Q: Which surface of the target does this nanobody cover? The target is a GNAT family acetyltransferase from Eubacterium.

Its sequence is: MITKMGVPFNGLAGAGFSGSYKGMRFFMKTYDKENISVFVYPEPYNFENTKDENKEKVEFPYTHEGVDQCIDWLNQKYIDDKDKWDEAFNSRMNAE

The starting nanobody is: EVQLVESGGGVVQPGRSLRLSCAASGFTFSKSVMHWVRQAPGKGLEWIGYIYSPEFANYNPSLKSLVTISRDDSTNTLYLQMNSLRAEDTAIYYCAKGKTPYPGSYDLGYLEYWGKGTLVTVSS

Predicted structure:
């Protein structure tokens, strides 16, 4: 399960926060210091090299409570589309 | 004694893929957060990412390279898959072990044990 452990609140205004959980990659960043943009996309490519059509995005307020909302959303997205993420996880090392 | 031994480096053409391995011994691998770090010629150290468990990894969000970190706890082996390699990926690649730091904004000083590195050269 994804936790907010180590989410760098101030770093969200800088480079952002990137990771993966069981085939679901995620990226969180604030571009305006008002909202956190949260993206999910399948393994194996990073945010920049994943086609926009394969990304799903939401926004929450740029507050500590908003970070909690981001984490809750990420965990729900994992559960909701588990078969998609499992497929990406099982093939993540085969990409060329 | 903690030992980390990287392998799999070499000369490779742009656009190709390469998988690096890190053989670990002398500690409980499955309970350790493992890291990949690289150093391009004449540059500083660049953190690639770390992996908590086979399911959960975090990556440097500024890294443009196409990488996937994985681990096999049954063989005490850490992996780095690199895809669509570019000249900018030329570097010495290190695996490392240390305290669990905050991800994202990150002091490499938490990494206590380092391998000797394996050189990857991406050249046409």
């Amino acid at each position: 399960m994804i936790t907010k452990m180590g989410v760098p609140f101030n770093g969200l205004a800088g480079a952002g926060f990137s990771g993966s959980y069981k085939g679901m990659r995620f990226f969180m960043k604030t571009y305006d210091k008002e909202n956190i943009s949260v993206f999910v996309y399948p393994e194996p490519y990073n945010f920049e090299n994943t086609k926009d059509e394969n990304k799903e995005k939401v926004e929450f307020p740029y507050t500590h409570e908003g970070v909690d909302q981001c984490i809750d959303w990420l965990n729900q997205k994992y559960i909701d589309d588990k078969d998609k993420w499992d497929e990406a996880f099982n093939s993540r090392m085969n990409a060329e | 004694e903690v030992q980390l031994v990287e392998s799999g480096g070499g000369v490779v053409q742009p656009g190709r893929s390469l998988r690096l391995s890190c053989a670990a011994s002398g500690f409980t691998f499955s309970k350790s957060v493992m890291h990949w770090v690289r150093q391009a010629p004449g540059k500083g150290l660049e953190w690639i990412g770390y992996i908590y468990s086979p399911e959960f990894a975090n990556y440097n969000p500024s890294l443009k390279s196409l990488v996937t970190i994985s681990r096999d706890d049954s063989t005490n082996t850490l992996y780095l898959q690199m895809n669509s390699l570019r000249a900018e990926d030329t570097a010495i690649y290190y695996c490392a072990k240390g305290k669990t730091p905050y991800p994202g904004s990150y002091d490499l000083g938490y990494l206590e044990y380092w391998g000797k590195g394996t050189l990857v050269t991406v050249s046409s």

A: The site spans a few strands, their neighbouring loops and a helix near the C-terminus. All structures and binding effects here are computational predictions, not measurements. Numbering runs sequentially along each chain, without an antibody scheme, and residues are the nanobody's unless marked as the target's. Each mutant is built on the incumbent, the best design so far, and compared with it.

Q: What does Y102K do in CDR3?

A: This mutant is expected to be a weaker binder. An aromatic ring gives way to a flexible, positively charged chain, but neither the mutant nor the starting design docks reliably, so no contact explains the drop.

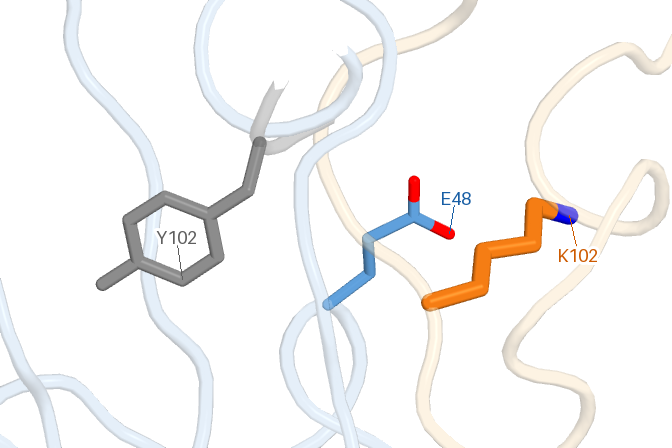
Y102K near target Glu48, with the old binder laid onto the new pose; old side chains are gray, new ones orange and target residues blue. The close-ups each come from a single predicted structure, whose polar contacts are dashed; the text goes by what most predictions agree on, which may be fewer bonds.

Q: And F56L, in CDR2?

A: A weaker binder is expected. Leucine keeps the position hydrophobic while replacing the ring with a branched chain, and the nanobody's placement stays uncertain.

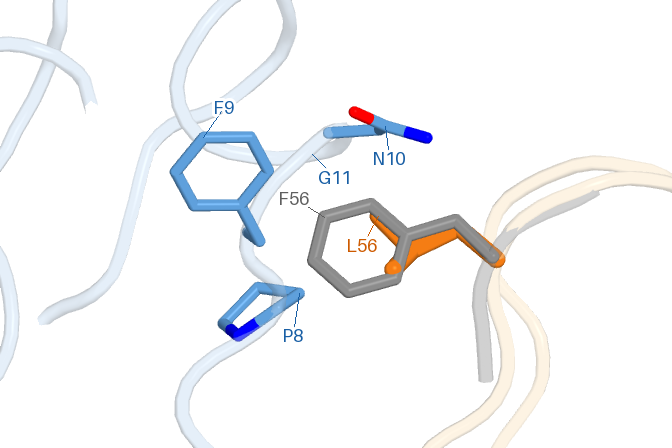
F56L with target Pro8, Phe9, Asn10 and Gly11, the old binder laid onto the new pose.

Q: What about Y52M+F56L?

A: That pair is also expected to bind more weakly. It removes two aromatic rings from CDR2, with no trustworthy pose to show why that matters.

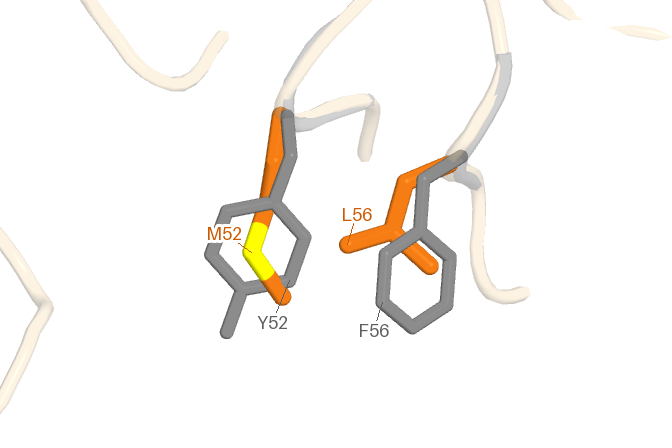
Y52M+F56L, the old binder laid onto the new pose, with no target residue close enough to draw.

Q: How does A57T fare?

A: The prediction is a weaker binder, so the starting design remains the incumbent. Threonine adds a branch and a hydroxyl to CDR2, but the docking is too uncertain to interpret.

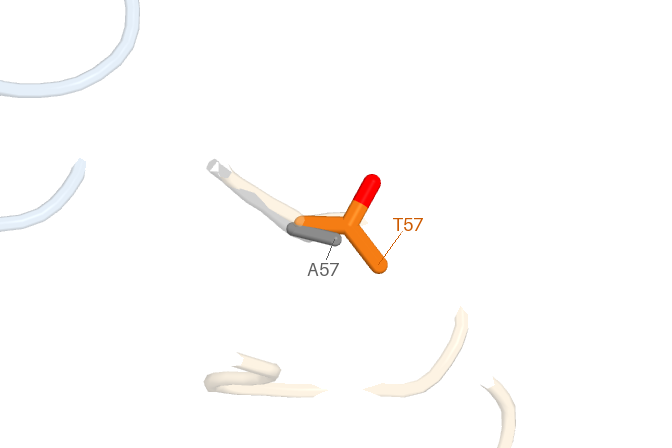
A57T, the old binder laid onto the new pose, with no target residue within drawing range.

Q: What happens with F56M?

A: It is expected to be a stronger binder and becomes the incumbent. A defined pose emerges, with Met56 resting against target Tyr21. Since leucine does not help here, hydrophobicity alone seems insufficient. Methionine's flexible, unbranched chain may fit where a ring or a fork sits poorly.

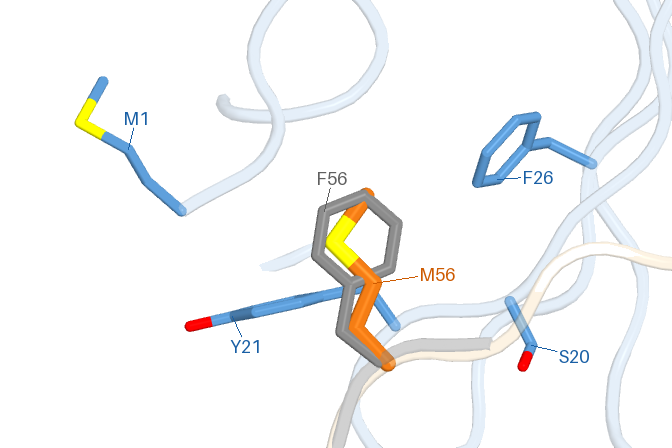
F56M with target Met1, Ser20, Tyr21 and Phe26.

Q: What about Y52L+N58L, both in CDR2?

A: A much stronger binder is expected, and both swaps carry forward. Asn58 lies against target Phe17 and hydrogen-bonds to the backbone of target Ser18. Leu58 gives up that bond but meets target Phe17 and Phe26, rings that suit a nonpolar side chain. Elsewhere, Arg19 gains a hydrogen bond to the backbone of target Met93.

Position 52 has no consistent contact before or after. That makes Leu58 easier to rationalize, but the gain belongs to the pair.

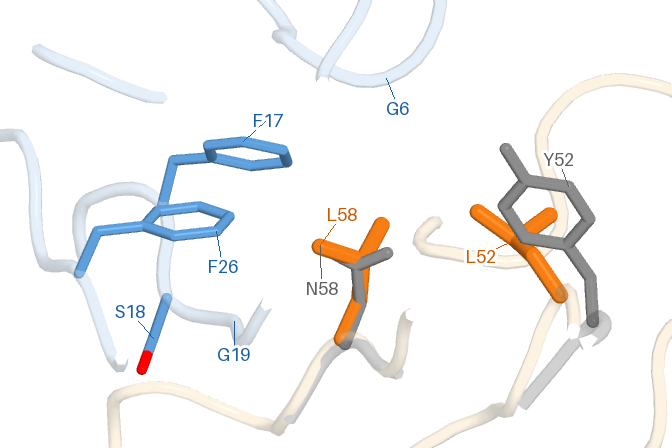
Y52L+N58L with target Gly6, Phe17, Ser18, Gly19 and Phe26.

Q: And P54N+M56F+G98S+D107S?

A: This mutant is expected to be a weaker binder. Pro54 only grazes target Phe89 and Arg92, whereas Asn54 hydrogen-bonds to the backbone of target Met1. Phe56 keeps target Ile2 but trades target Tyr21 for target Phe26. The two CDR3 positions make no lasting contact either way.

Tyr59 gains a hydrogen bond to target Ser20, but those from Arg19, Glu55 and Leu63 to target Met93, Lys22 and Asn46, respectively, disappear. These losses may outweigh the gains, though no single swap can be blamed.

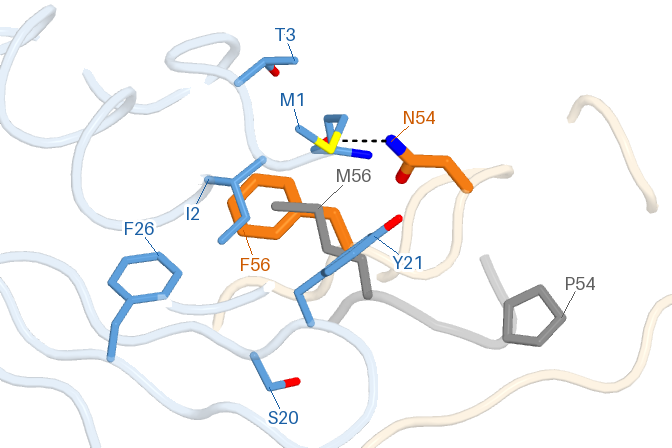
P54N+M56F with target Met1, Ile2, Thr3, Ser20, Tyr21 and Phe26.

Q: What does L52E+P54N+E55G+M56F do?

A: Again the expectation is a weaker binder. Glu52 brushes target Thr3, Asn54 bonds to the backbone of target Met1, and Phe56 sits against target Ile2, Tyr21 and Phe26. Glu55 packs against target Tyr21 and Lys22 and shares a backbone hydrogen bond with the latter, while Gly55 only skims them.

Leu58 also shifts from target Phe17 to target Gly6, and the Arg19 and Leu63 bonds go. Broader contact at position 56 does not guarantee a better interface.

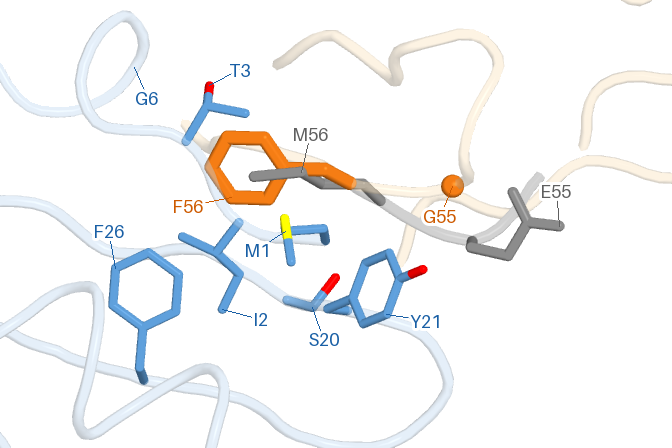
E55G+M56F with target Met1, Ile2, Thr3, Gly6, Ser20, Tyr21 and Phe26.

Q: How about D107S alone?

A: It is expected to bind more weakly. Neither aspartate nor serine holds the target from this CDR3 position, yet the Arg19 bond to target Met93 is lost. The effect is presumably indirect, perhaps through loop shape or charge.

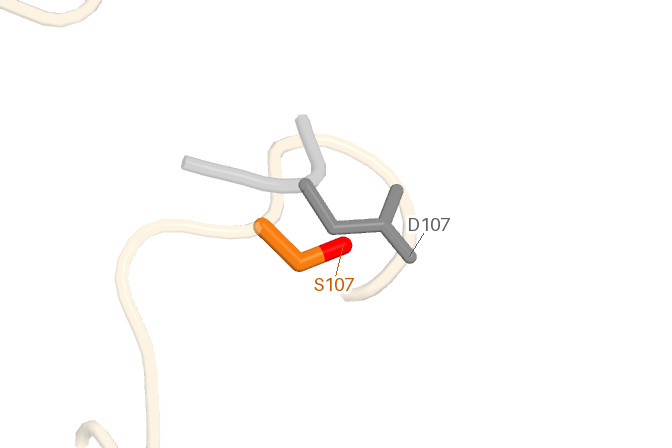
D107S, with no target residue near enough to show.

Q: What comes of E55G+Y102F?

A: Predicted binding is about the same, so the incumbent stays. Gly55 gives up glutamate's packing and its backbone bond to target Lys22, while Phe102 loses tyrosine's faint touch on target Met5 and Gly6.

Pro54 now settles against target Tyr21 and Lys22, and Met56 reaches target Thr3. However, Leu58, Pro61 and Leu63 lose contacts with target Phe17, Gly16 and Asn46, respectively. The gains and losses appear to cancel.

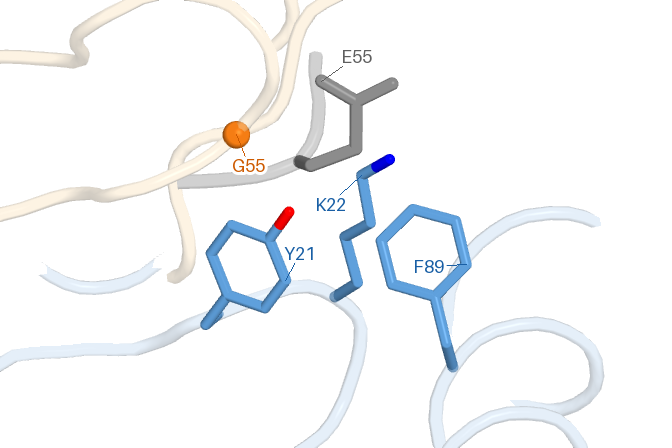
E55G with target Tyr21, Lys22 and Phe89.

Q: And E55V+Y59W, in CDR2?

A: A much weaker binder is expected, and the docking becomes unreliable. In the incumbent, Tyr59 pairs its backbone with target Ser18 and lies against target Gly19 and Arg25, while Glu55 pairs with target Lys22. Bulky tryptophan might crowd the strand, or branched valine might distort the loop. The pair leaves both possibilities open.

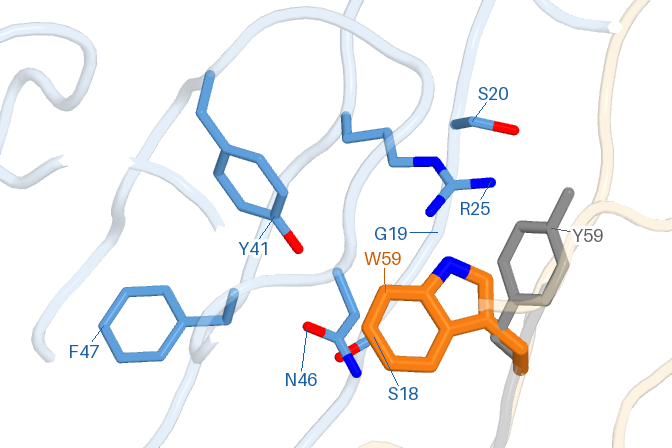
Y59W with target Ser18, Gly19, Ser20, Arg25, Tyr41, Asn46 and Phe47.

Q: What about E55G+Y102F+S105Y+G109S?

A: This is expected to be a stronger binder, and all four swaps enter the incumbent. Gly55 again only skims the surface, with Pro54 taking over the packing against target Tyr21 and Lys22. Phe102 now rests on target Met5, and Met56 trades target Tyr21 for target Thr3. The Arg19 bond and Leu58's contact with target Phe17 are lost.

Because E55G+Y102F alone is neutral, adding S105Y+G109S makes the difference. Neither position contacts the target consistently, before or after, so they may act by shaping CDR3.

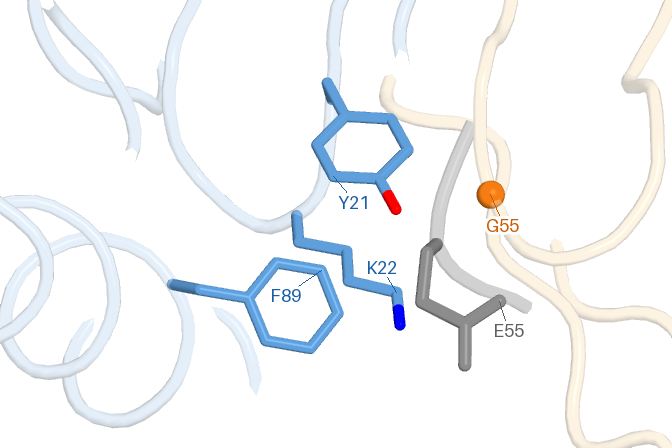
E55G beside target Tyr21, Lys22 and Phe89.

Q: What does the reversal F102Y do?

A: An about equally strong binder is expected, and the incumbent keeps Phe102. Either ring lies against target Met5, so the hydroxyl seems unimportant. A new hydrogen bond from Ser17 to the backbone of target Ala95 brings no clear advantage.

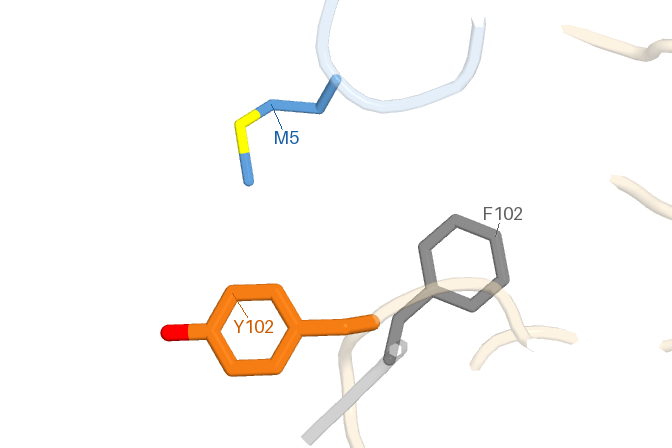
F102Y with target Met5.

Q: How does P54K fare?

A: It is expected to be a much weaker binder. Proline's packing against target Tyr21 and Lys22 dwindles to a glancing touch, and Gln81 loses target Met93. The compact ring probably supplies both fit and loop rigidity, while lysine may also be repelled by target Lys22.

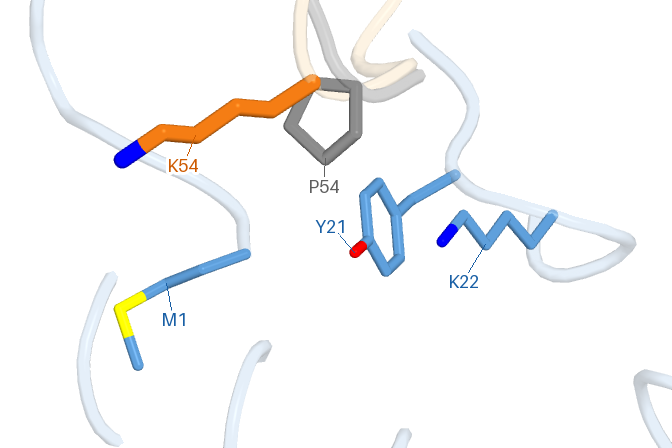
P54K with target Met1, Tyr21 and Lys22.

Q: And L52N+F102V?

A: The prediction is a much weaker binder. Asn52 loses leucine's light touch on target Thr3, and the shorter Val102 no longer holds target Met5. Pro54 also leaves target Tyr21 and Lys22, while Met56 moves from target Thr3 to target Phe26. Reduced hydrophobic bulk may unsettle both loops, but neither swap is tested alone.

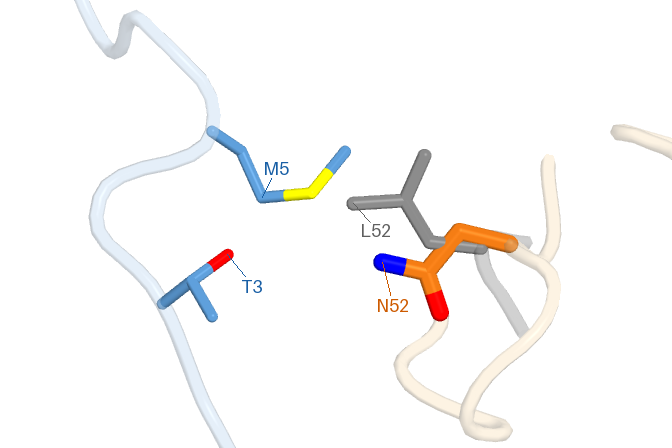
L52N with target Thr3 and Met5.

Q: What happens with G55K+G104A?

A: This mutant is expected to bind far more weakly and has no dependable pose. In the incumbent, Gly55 skims target Ser20, Tyr21 and Lys22, and Gly104 in CDR3 brushes target Gly6. Either site may need glycine's backbone freedom. Since position 55 also accommodates glutamate, positive charge near target Lys22 is a likelier problem there than size alone.

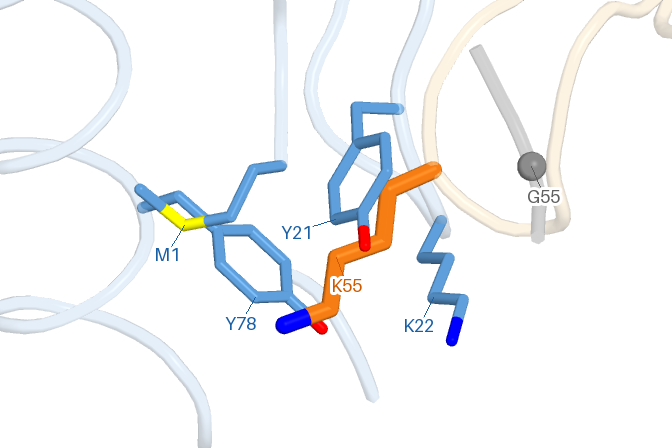
G55K laid onto the earlier design's pose, with target Met1, Tyr21, Lys22 and Tyr78.

Q: Which design comes out best overall?

A: The one carrying Y52L+E55G+F56M+N58L+Y102F+S105Y+G109S. It is expected to be a much stronger binder than the start, and its interface is predicted with confidence.

Its sequence is: EVQLVESGGGVVQPGRSLRLSCAASGFTFSKSVMHWVRQAPGKGLEWIGYILSPGMALYNPSLKSLVTISRDDSTNTLYLQMNSLRAEDTAIYYCAKGKTPFPGYYDLSYLEYWGKGTLVTVSS

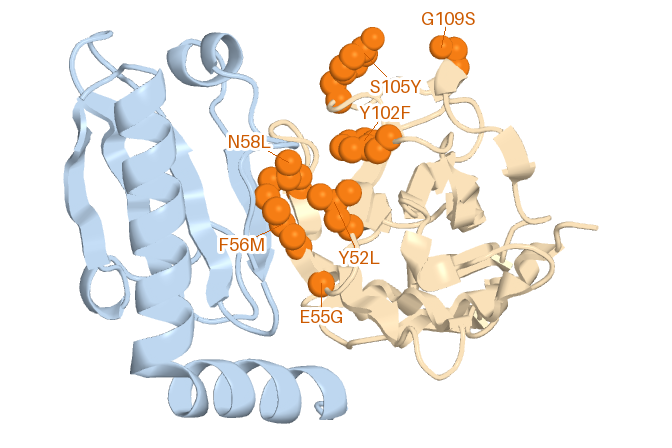
The whole final complex, with the target pale blue, the binder pale orange and side chains that differ from the start as orange spheres.

Q: What does this target want from a binder?

A: The predictions favor a CDR2 that runs along a target strand, with Ala57 and Tyr59 making backbone hydrogen bonds to target Ser20 and Ser18. Nonpolar side chains surround that pairing: compact Pro54 on target Tyr21 and Lys22, flexible Met56 on target Ile2 and Thr3, and Leu58 on target Gly6 and Phe26. In CDR3, they favor an aromatic ring at 102 against target Met5, with Tyr105 and Ser109 kept together.

The framework contributes too. Pro61 meets target Ala15, Leu66 meets target Tyr45 and Asn49, and polar Thr68 hydrogen-bonds to target Arg25 and Glu43. Ser70 and Gln81 rest on the target's helix at Phe89 and Met93.

The predictions disfavor lysine at 54 or 102, leucine at 56, threonine at 57 and serine at 107. They also argue strongly against E55V+Y59W, L52N+F102V and G55K+G104A, although those warnings apply to each pair as a whole.